# Designing a minibinder for an ascorbate-specific PTS IIA component

The target is the ascorbate-specific IIA component of a phosphotransferase system (PTS) from Verrucomicrobiota. Its binding site combines a helix, neighboring strands and loops with aromatic side chains.

Target sequence: MNLGELIKPERVSLNVRARTWTDAIREVAELLREAPEIDDFSAFLEEILAAQGGGHHWFESEVGFPHVRSGHVKNLVVAAGRSVEGLVLQEGQPPVKLIFVIGVPKQFHTEYLIAVGALARVVHEAPSRARLLRVKQPEEFVSLIAAEEQKV

Starting binder sequence: GLEEIQRRLDGLDDRVTDLGMRIVQFARSLSERDLAEMAAAVAAYSGEHAELDVHRDNPRFAQQLENVREALQFIARKIAELQEAHRRAQ

The predicted pose of the binder on its target:
Amino acid sequence: MNLGELIKPERVSLNVRARTWTDAIREVAELLREAPEIDDFSAFLEEILAAQGGGHHWFESEVGFPHVRSGHVKNLVVAAGRSVEGLVLQEGQPPVKLIFVIGVPKQFHTEYLIAVGALARVVHEAPSRARLLRVKQPEEFVSLIAAEEQKV
Amino acid sequence: GLEEIQRRLDGLDDRVTDLGMRIVQFARSLSERDLAEMAAAVAAYSGEHAELDVHRDNPRFAQQLENVREALQFIARKIAELQEAHRRAQ
């Protein structure tokens, strides 16, 4: 599975408006409302928001990867959000500017770890993040991620 | 019974999945102490897997047991790679 197939342009928002982490996850997750990979979006949303309190999400280098393993997810699914101003979630930490909401199926495969790892490797590179922060269309966002994956 | 085996396997699968997601997402920022703790977790989960693997001939559990085994192997290799990288940087 390559990143250009994993992340669809219709599941990318370049202008996340939320001011809190919870609202940002809700806003980005909404891009998955009609995703065929998810059979009950409302249940999925409740699950990923509840997982926030369990320490399942980490913020690193301006990027967040909120995720949940869910019986309502049939295949790995990703939505992406960009907040150019960033979300200050913890004092003394850089603001989070890229948010990847990830739905993980209960029937897990090692290939999902490889795909998420490839995504993390790309977006944790500061030059790649800087370019992603400047793209003007969701299609460019996806194309750039796919191009950066090929350089590794 | 079969329901208890399923519950144990699902619980193991959840913990292995969470560990795998953490290591691939944050590989570059994991400390030597983090990696040691993760290695201990892999050892514990591998022990749990071995206990459940006696049921591998049952079609209900066969694929999930194999998926968990593959994930544990992948995670163990990743931890070892990151530990070696830390040693070389010292």

The binder has 90 residues and meets the site with helices 1 and 3. Each step mutates the template, the best binder so far, and is compared with it. All structures and outcomes here are computer predictions, not measurements.

## Step 1: D18N/F74R

Binder D18 grazes target H67, while F74 rests against target T110, L113 and I114. What do asparagine and arginine do in their places?

Result: The modelled interaction gets much weaker, and the template stays. N18 still grazes H67, but R74 loses L113. A charge probably suits this largely nonpolar patch poorly, though the two mutations are not separated.

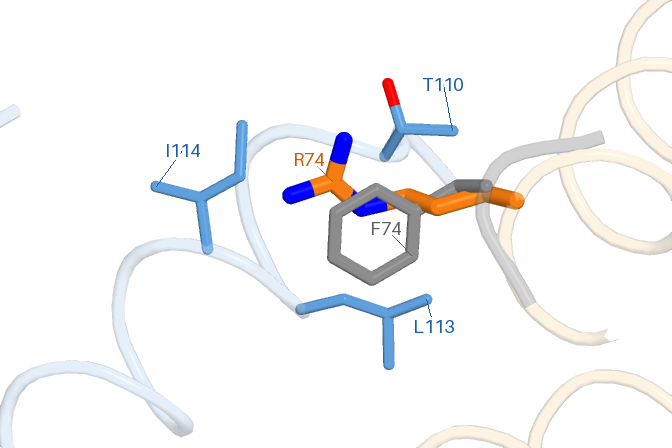
F74R beside target T110, L113 and I114, with the old side chain gray, the new one orange and target residues blue. These views use one predicted model apiece and draw its polar contacts as dashes; the text goes by what most predictions agree on, which may be fewer bonds.

## Step 2: R22L

Binder R22 has no lasting contact with the target. How does leucine fare there?

Result: The calculation disfavors it, so it is dropped. L22 finds no partner either. Binder D14 loses a salt bridge to target K106 and binder S29 leaves target E60, while hydrogen bonds form to target R69. These indirect shifts offer no clear explanation.

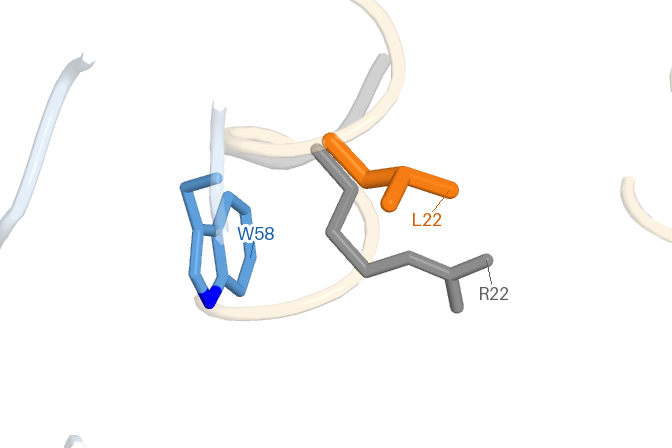
R22L near target W58.

## Step 3: Q63E/F74Y

Binder Q63 makes no consistent contact, and F74 covers target T110, L113 and I114. What follows from adding a charge to one and a hydroxyl to the other?

Result: The pair is expected to enhance affinity, and both mutations enter the template. Y74 keeps the ring's contacts, and E63 has no firm partner in this model. Helix 1 gains hydrogen bonds to target R69 and the backbone of target F65. The binder may sit better overall, but neither mutation can be credited alone.

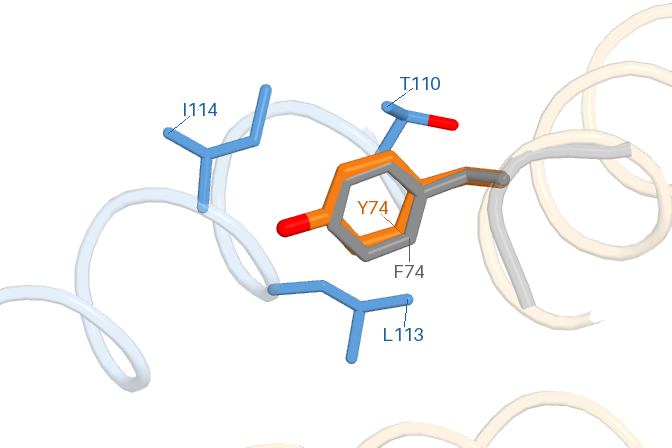
F74Y with target T110, L113 and I114.

## Step 4: M21A

Binder M21 lies against target H67, L113 and V116. What happens when it shrinks to alanine?

Result: Predicted affinity falls sharply, and methionine stays. A21 touches target Y112 instead of those partners, and hydrogen bonds to target R69 and F65 disappear. The long, flexible side chain probably fills a space that a methyl group cannot.

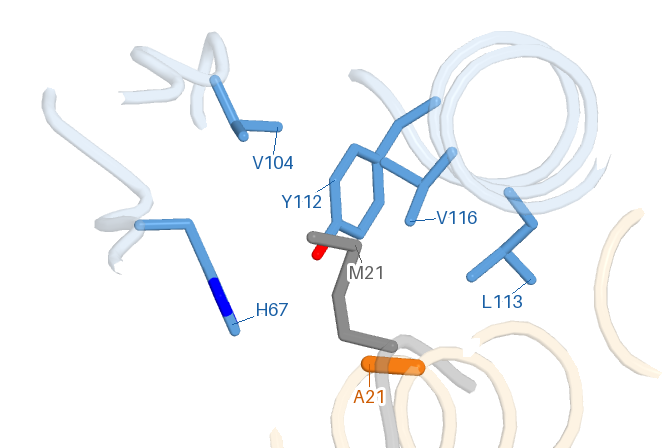
M21A among target H67, Y112, L113 and V116.

## Step 5: T17E

Binder T17 touches target R69 and forms a hydrogen bond with it. How does glutamate compare?

Result: The modelled interaction gets stronger, and E17 joins the template. It lies along target R69 and F108, giving up the hydrogen bond. No salt bridge appears, but a negative charge near the arginine plausibly helps.

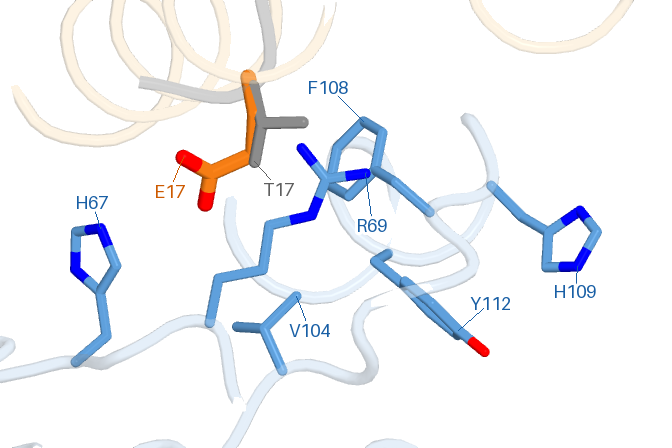
T17E near target R69 and F108.

## Step 6: D14E

Binder D14 forms a salt bridge with target R69. What does a longer acid do?

Result: Predicted affinity holds level, and D14 remains. E14 only brushes target R69 and K106, so this particular bridge seems dispensable, at least while the charge is kept.

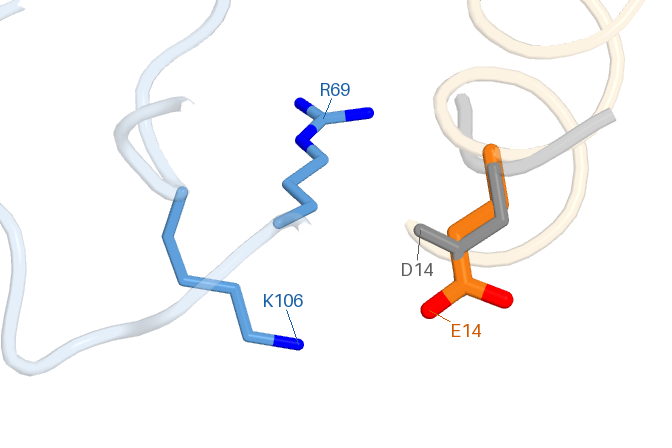
D14E with target R69 and K106.

## Step 7: E17L

Binder E17 lies along target R69 and F108. What if it becomes nonpolar leucine?

Result: This is expected to reduce affinity, so glutamate stays. L17 keeps both partners and adds target V104, while hydrogen bonds from binder D13 to target R69 and binder E63 to target Q107 vanish. Extra nonpolar contact apparently cannot replace the charge.

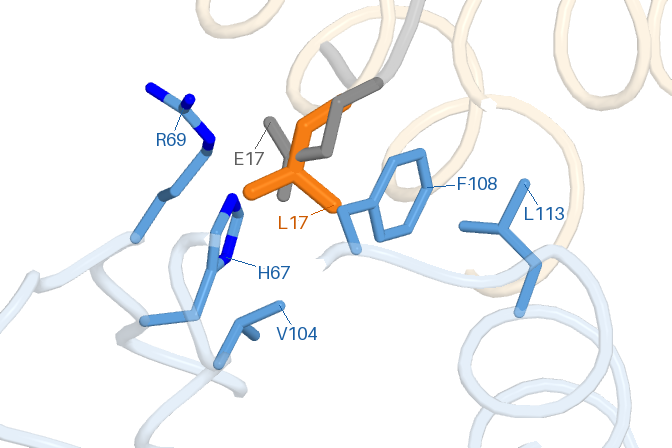
E17L beside target R69, V104 and F108.

## Step 8: Q25I

Binder Q25 sits against target F65 and V116. How does isoleucine fare in that spot?

Result: The calculation favors it, and I25 is carried forward. It keeps both contacts, adds target W58 and makes a backbone hydrogen bond with target H124. Binder M21 now reaches W58 too. A branched hydrocarbon likely fits these nonpolar surroundings better than an amide.

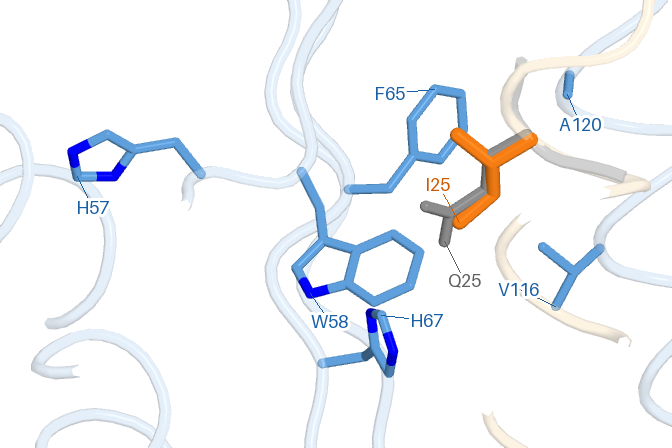
Q25I among target W58, F65 and V116.

## Step 9: E17K

Binder E17 touches target R69 and F108. What comes of reversing its charge?

Result: The modelled interaction weakens, and the template keeps E17. K17 touches the same residues but brings a positive charge close to R69. Repulsion is the likely cost, and with the threonine and leucine results it points to a preference for an acid.

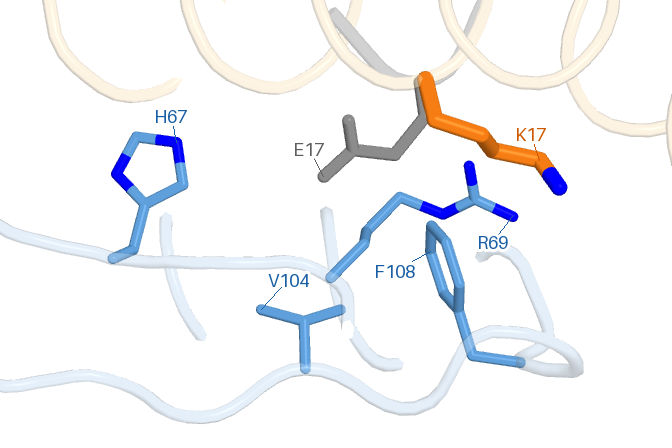
E17K next to target R69 and F108.

## Step 10: R28E/Y74K

Binder R28 leans on target H124, and Y74 covers target T110, L113 and I114. What do glutamate and lysine do there?

Result: A large loss of affinity is predicted, and neither is kept. E28 loses touch with the target, K74 retains only T110, and helix 3 loses hydrogen bonds to target F108 and T110. Losing the ring probably matters, though R28E may share the blame.

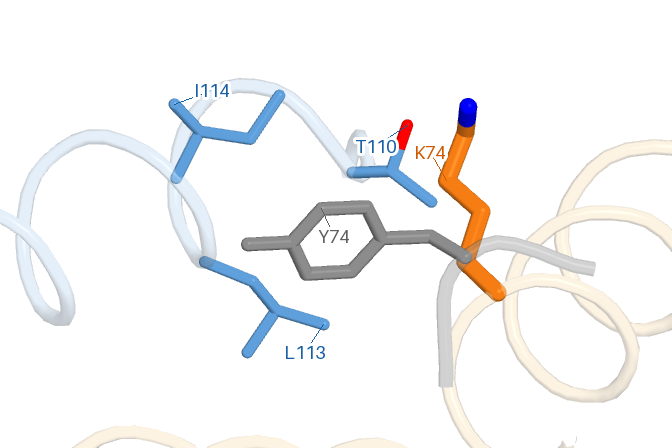
Y74K with target T110, L113 and I114.

## Step 11: R22K/Y74F

In this template, binder R22 touches target W58, and Y74 meets target T110, L113 and I114. How do their close relatives, lysine and phenylalanine, compare?

Result: The calculation shows no real preference, so the template stands. Both new residues keep those contacts. The ring at position 74 seems to matter more than its hydroxyl.

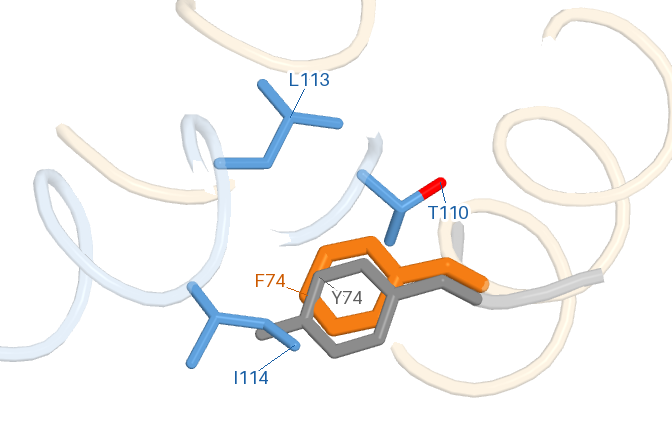
Y74F against target T110, L113 and I114.

## Step 12: N67Q/E70L

Binder N67 hydrogen-bonds to the backbone of target F108, and E70 skims target T110. What changes with glutamine and leucine?

Result: The modelled interaction is about as strong as before, and the pair is set aside. Q67 bonds to target H109 instead, perhaps an even trade, while L70 still only skims T110.

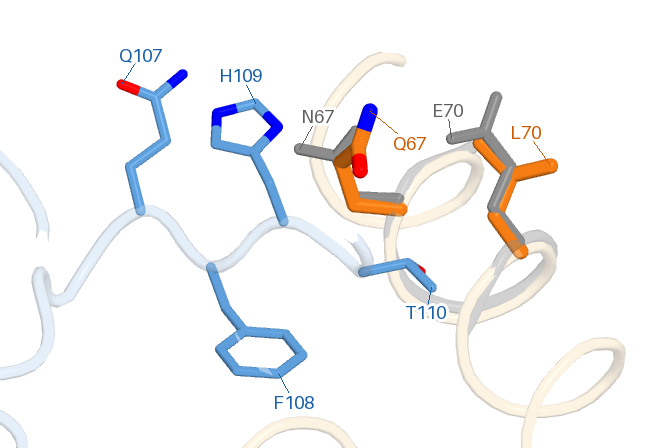
N67Q/E70L near target F108, H109 and T110.

## Step 13: D13E/E70N

Binder D13 holds target R69 through a salt bridge and a backbone hydrogen bond, and E70 lightly touches target T110. What do glutamate and asparagine bring?

Result: Little change in affinity is expected, and the template is retained. E13 keeps the salt bridge and bonds to the backbone of target F108, while binder N67 loses its own bond there. N70 stays peripheral. The gains and losses may cancel.

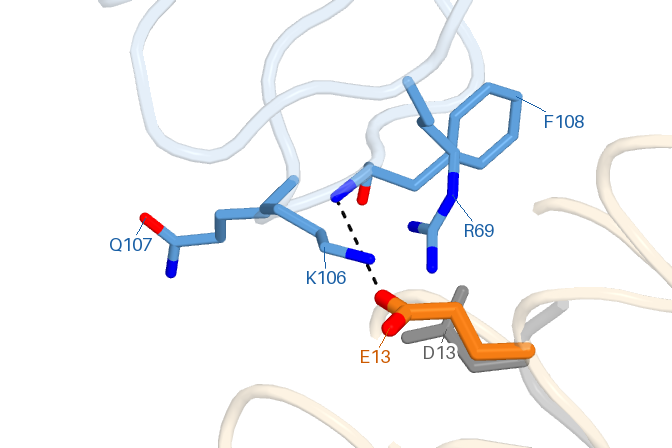
D13E beside target R69 and F108.

## Step 14: G20L/I25L

Binder G20 just reaches target L113, and I25 nestles against target W58, F65 and V116. What happens with leucine at both positions?

Result: The calculation strongly disfavors the pair, which is discarded. L20 presses against L113, L25 loses W58 and the bond to target H124, and binder D13 and D14 lose interactions with target R69. Added bulk at position 20 may displace the helix, but the altered branching at 25 could also be responsible.

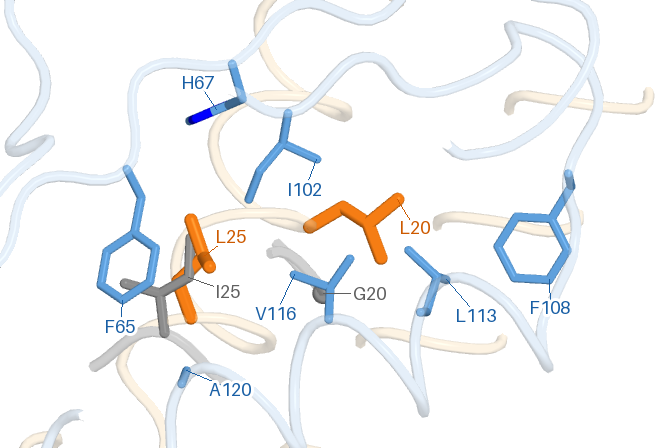
G20L/I25L near target F65, L113 and V116.

## Step 15: F26H/E63I

Binder F26 rests on target W58 and E60, and E63 hydrogen-bonds to target Q107. How do histidine and isoleucine fare?

Result: Predicted affinity hardly moves, and neither is adopted. H26 exchanges its packing for a hydrogen bond to E60, possibly a fair substitute. I63 only grazes Q107, suggesting that the lost bond is not essential.

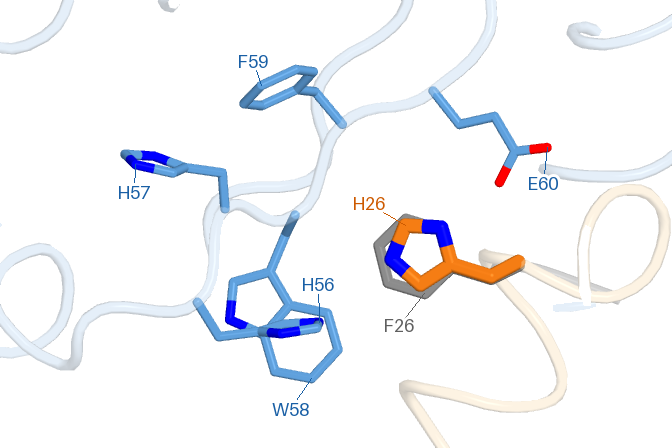
F26H with target W58 and E60.

## Step 16: N67D

Binder N67 bonds to the backbone of target F108. What if its amide becomes an acid?

Result: The calculation is essentially indifferent, and N67 stays. D67 loses the bond and lies loosely near target Q107, F108 and H109. As in steps 12 and 13, that bond appears to count for little.

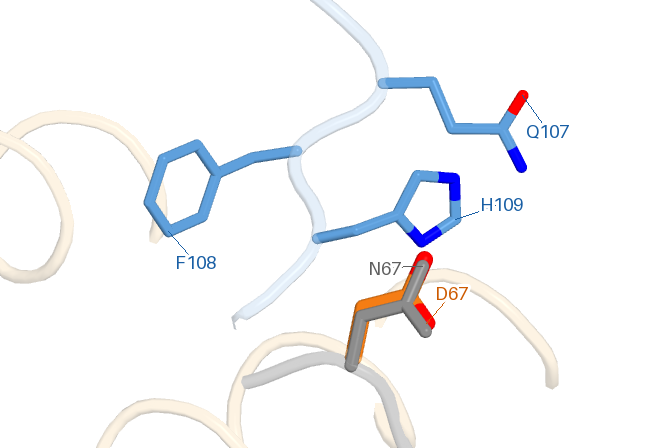
N67D near target Q107, F108 and H109.

## Step 17: F26G/Y74I

Binder F26 contacts target W58 and E60, while Y74 spans target T110, L113 and I114. What follows when glycine and isoleucine replace these rings?

Result: The modelled interaction becomes far weaker, so both rings remain. G26 loses its contacts, I74 reaches only T110, and binder M21 leaves W58. Isoleucine may be too short to span the patch, and glycine may also destabilize helix 1. Their effects cannot be separated.

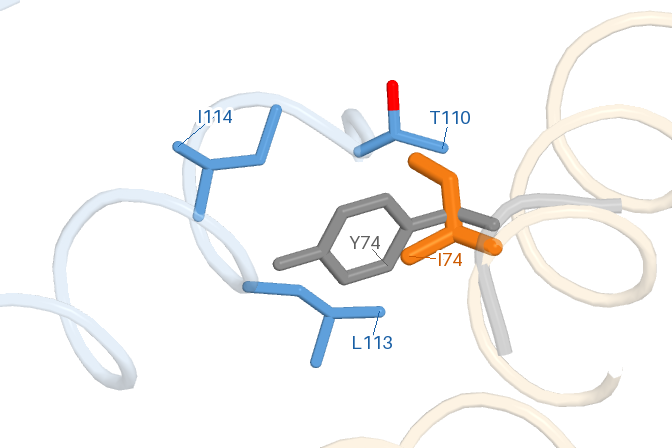
Y74I with target T110, L113 and I114.

## Step 18: I25H

Binder I25 fits against target W58, F65 and V116, with a backbone bond to target H124. How does histidine compare?

Result: It is expected to reduce affinity, and I25 stays. H25 keeps W58 and F65 but loses V116 and the H124 bond. A flat, polar ring probably fills this space less well.

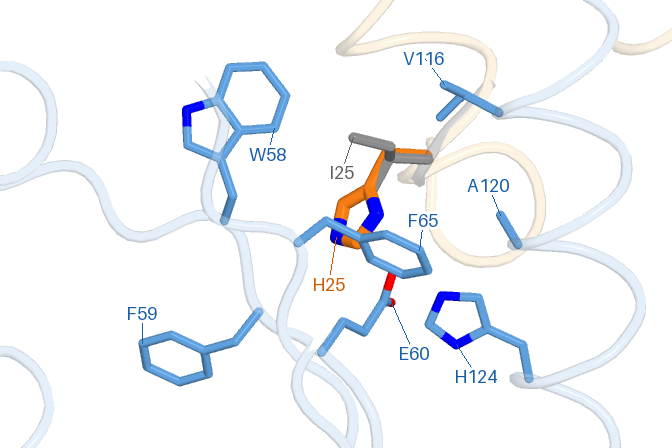
I25H among target W58, F65, V116 and H124.

## The resulting design

The best design overall carries T17E/Q25I/Q63E/F74Y. The calculation favors it by a wide margin over the starting binder, and its interface is predicted with confidence.

Final binder sequence: GLEEIQRRLDGLDDRVEDLGMRIVIFARSLSERDLAEMAAAVAAYSGEHAELDVHRDNPRFAEQLENVREALQYIARKIAELQEAHRRAQ

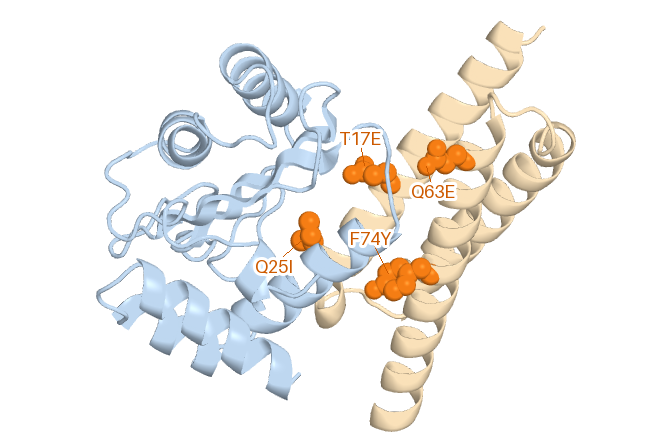
The whole final complex, with the target pale blue, the binder pale orange and side chains that differ from the start as orange spheres.

## What this target wants from a binder

The predictions favor a nonpolar core on helix 1: a long side chain such as methionine at binder position 21, against target W58, H67, L113 and V116, and isoleucine at 25, against target W58, F65 and V116. Beside target R69 they favor glutamate at binder position 17, with either acid tolerated at 13 and 14.

On helix 3, they favor tyrosine or phenylalanine at position 74, covering target T110, L113 and I114. Every design without that ring is strongly disfavored, although each carries a second mutation. Binder positions 63, 67 and 70 appear permissive, and position 26 accepts histidine in the pair tested.

The calculations argue against alanine at binder position 21, leucine or lysine at 17, leucine at 22 and histidine at 25. Bulk at 20, an acid at 28 and glycine at 26 also call for caution, though the evidence against them comes only from paired mutations.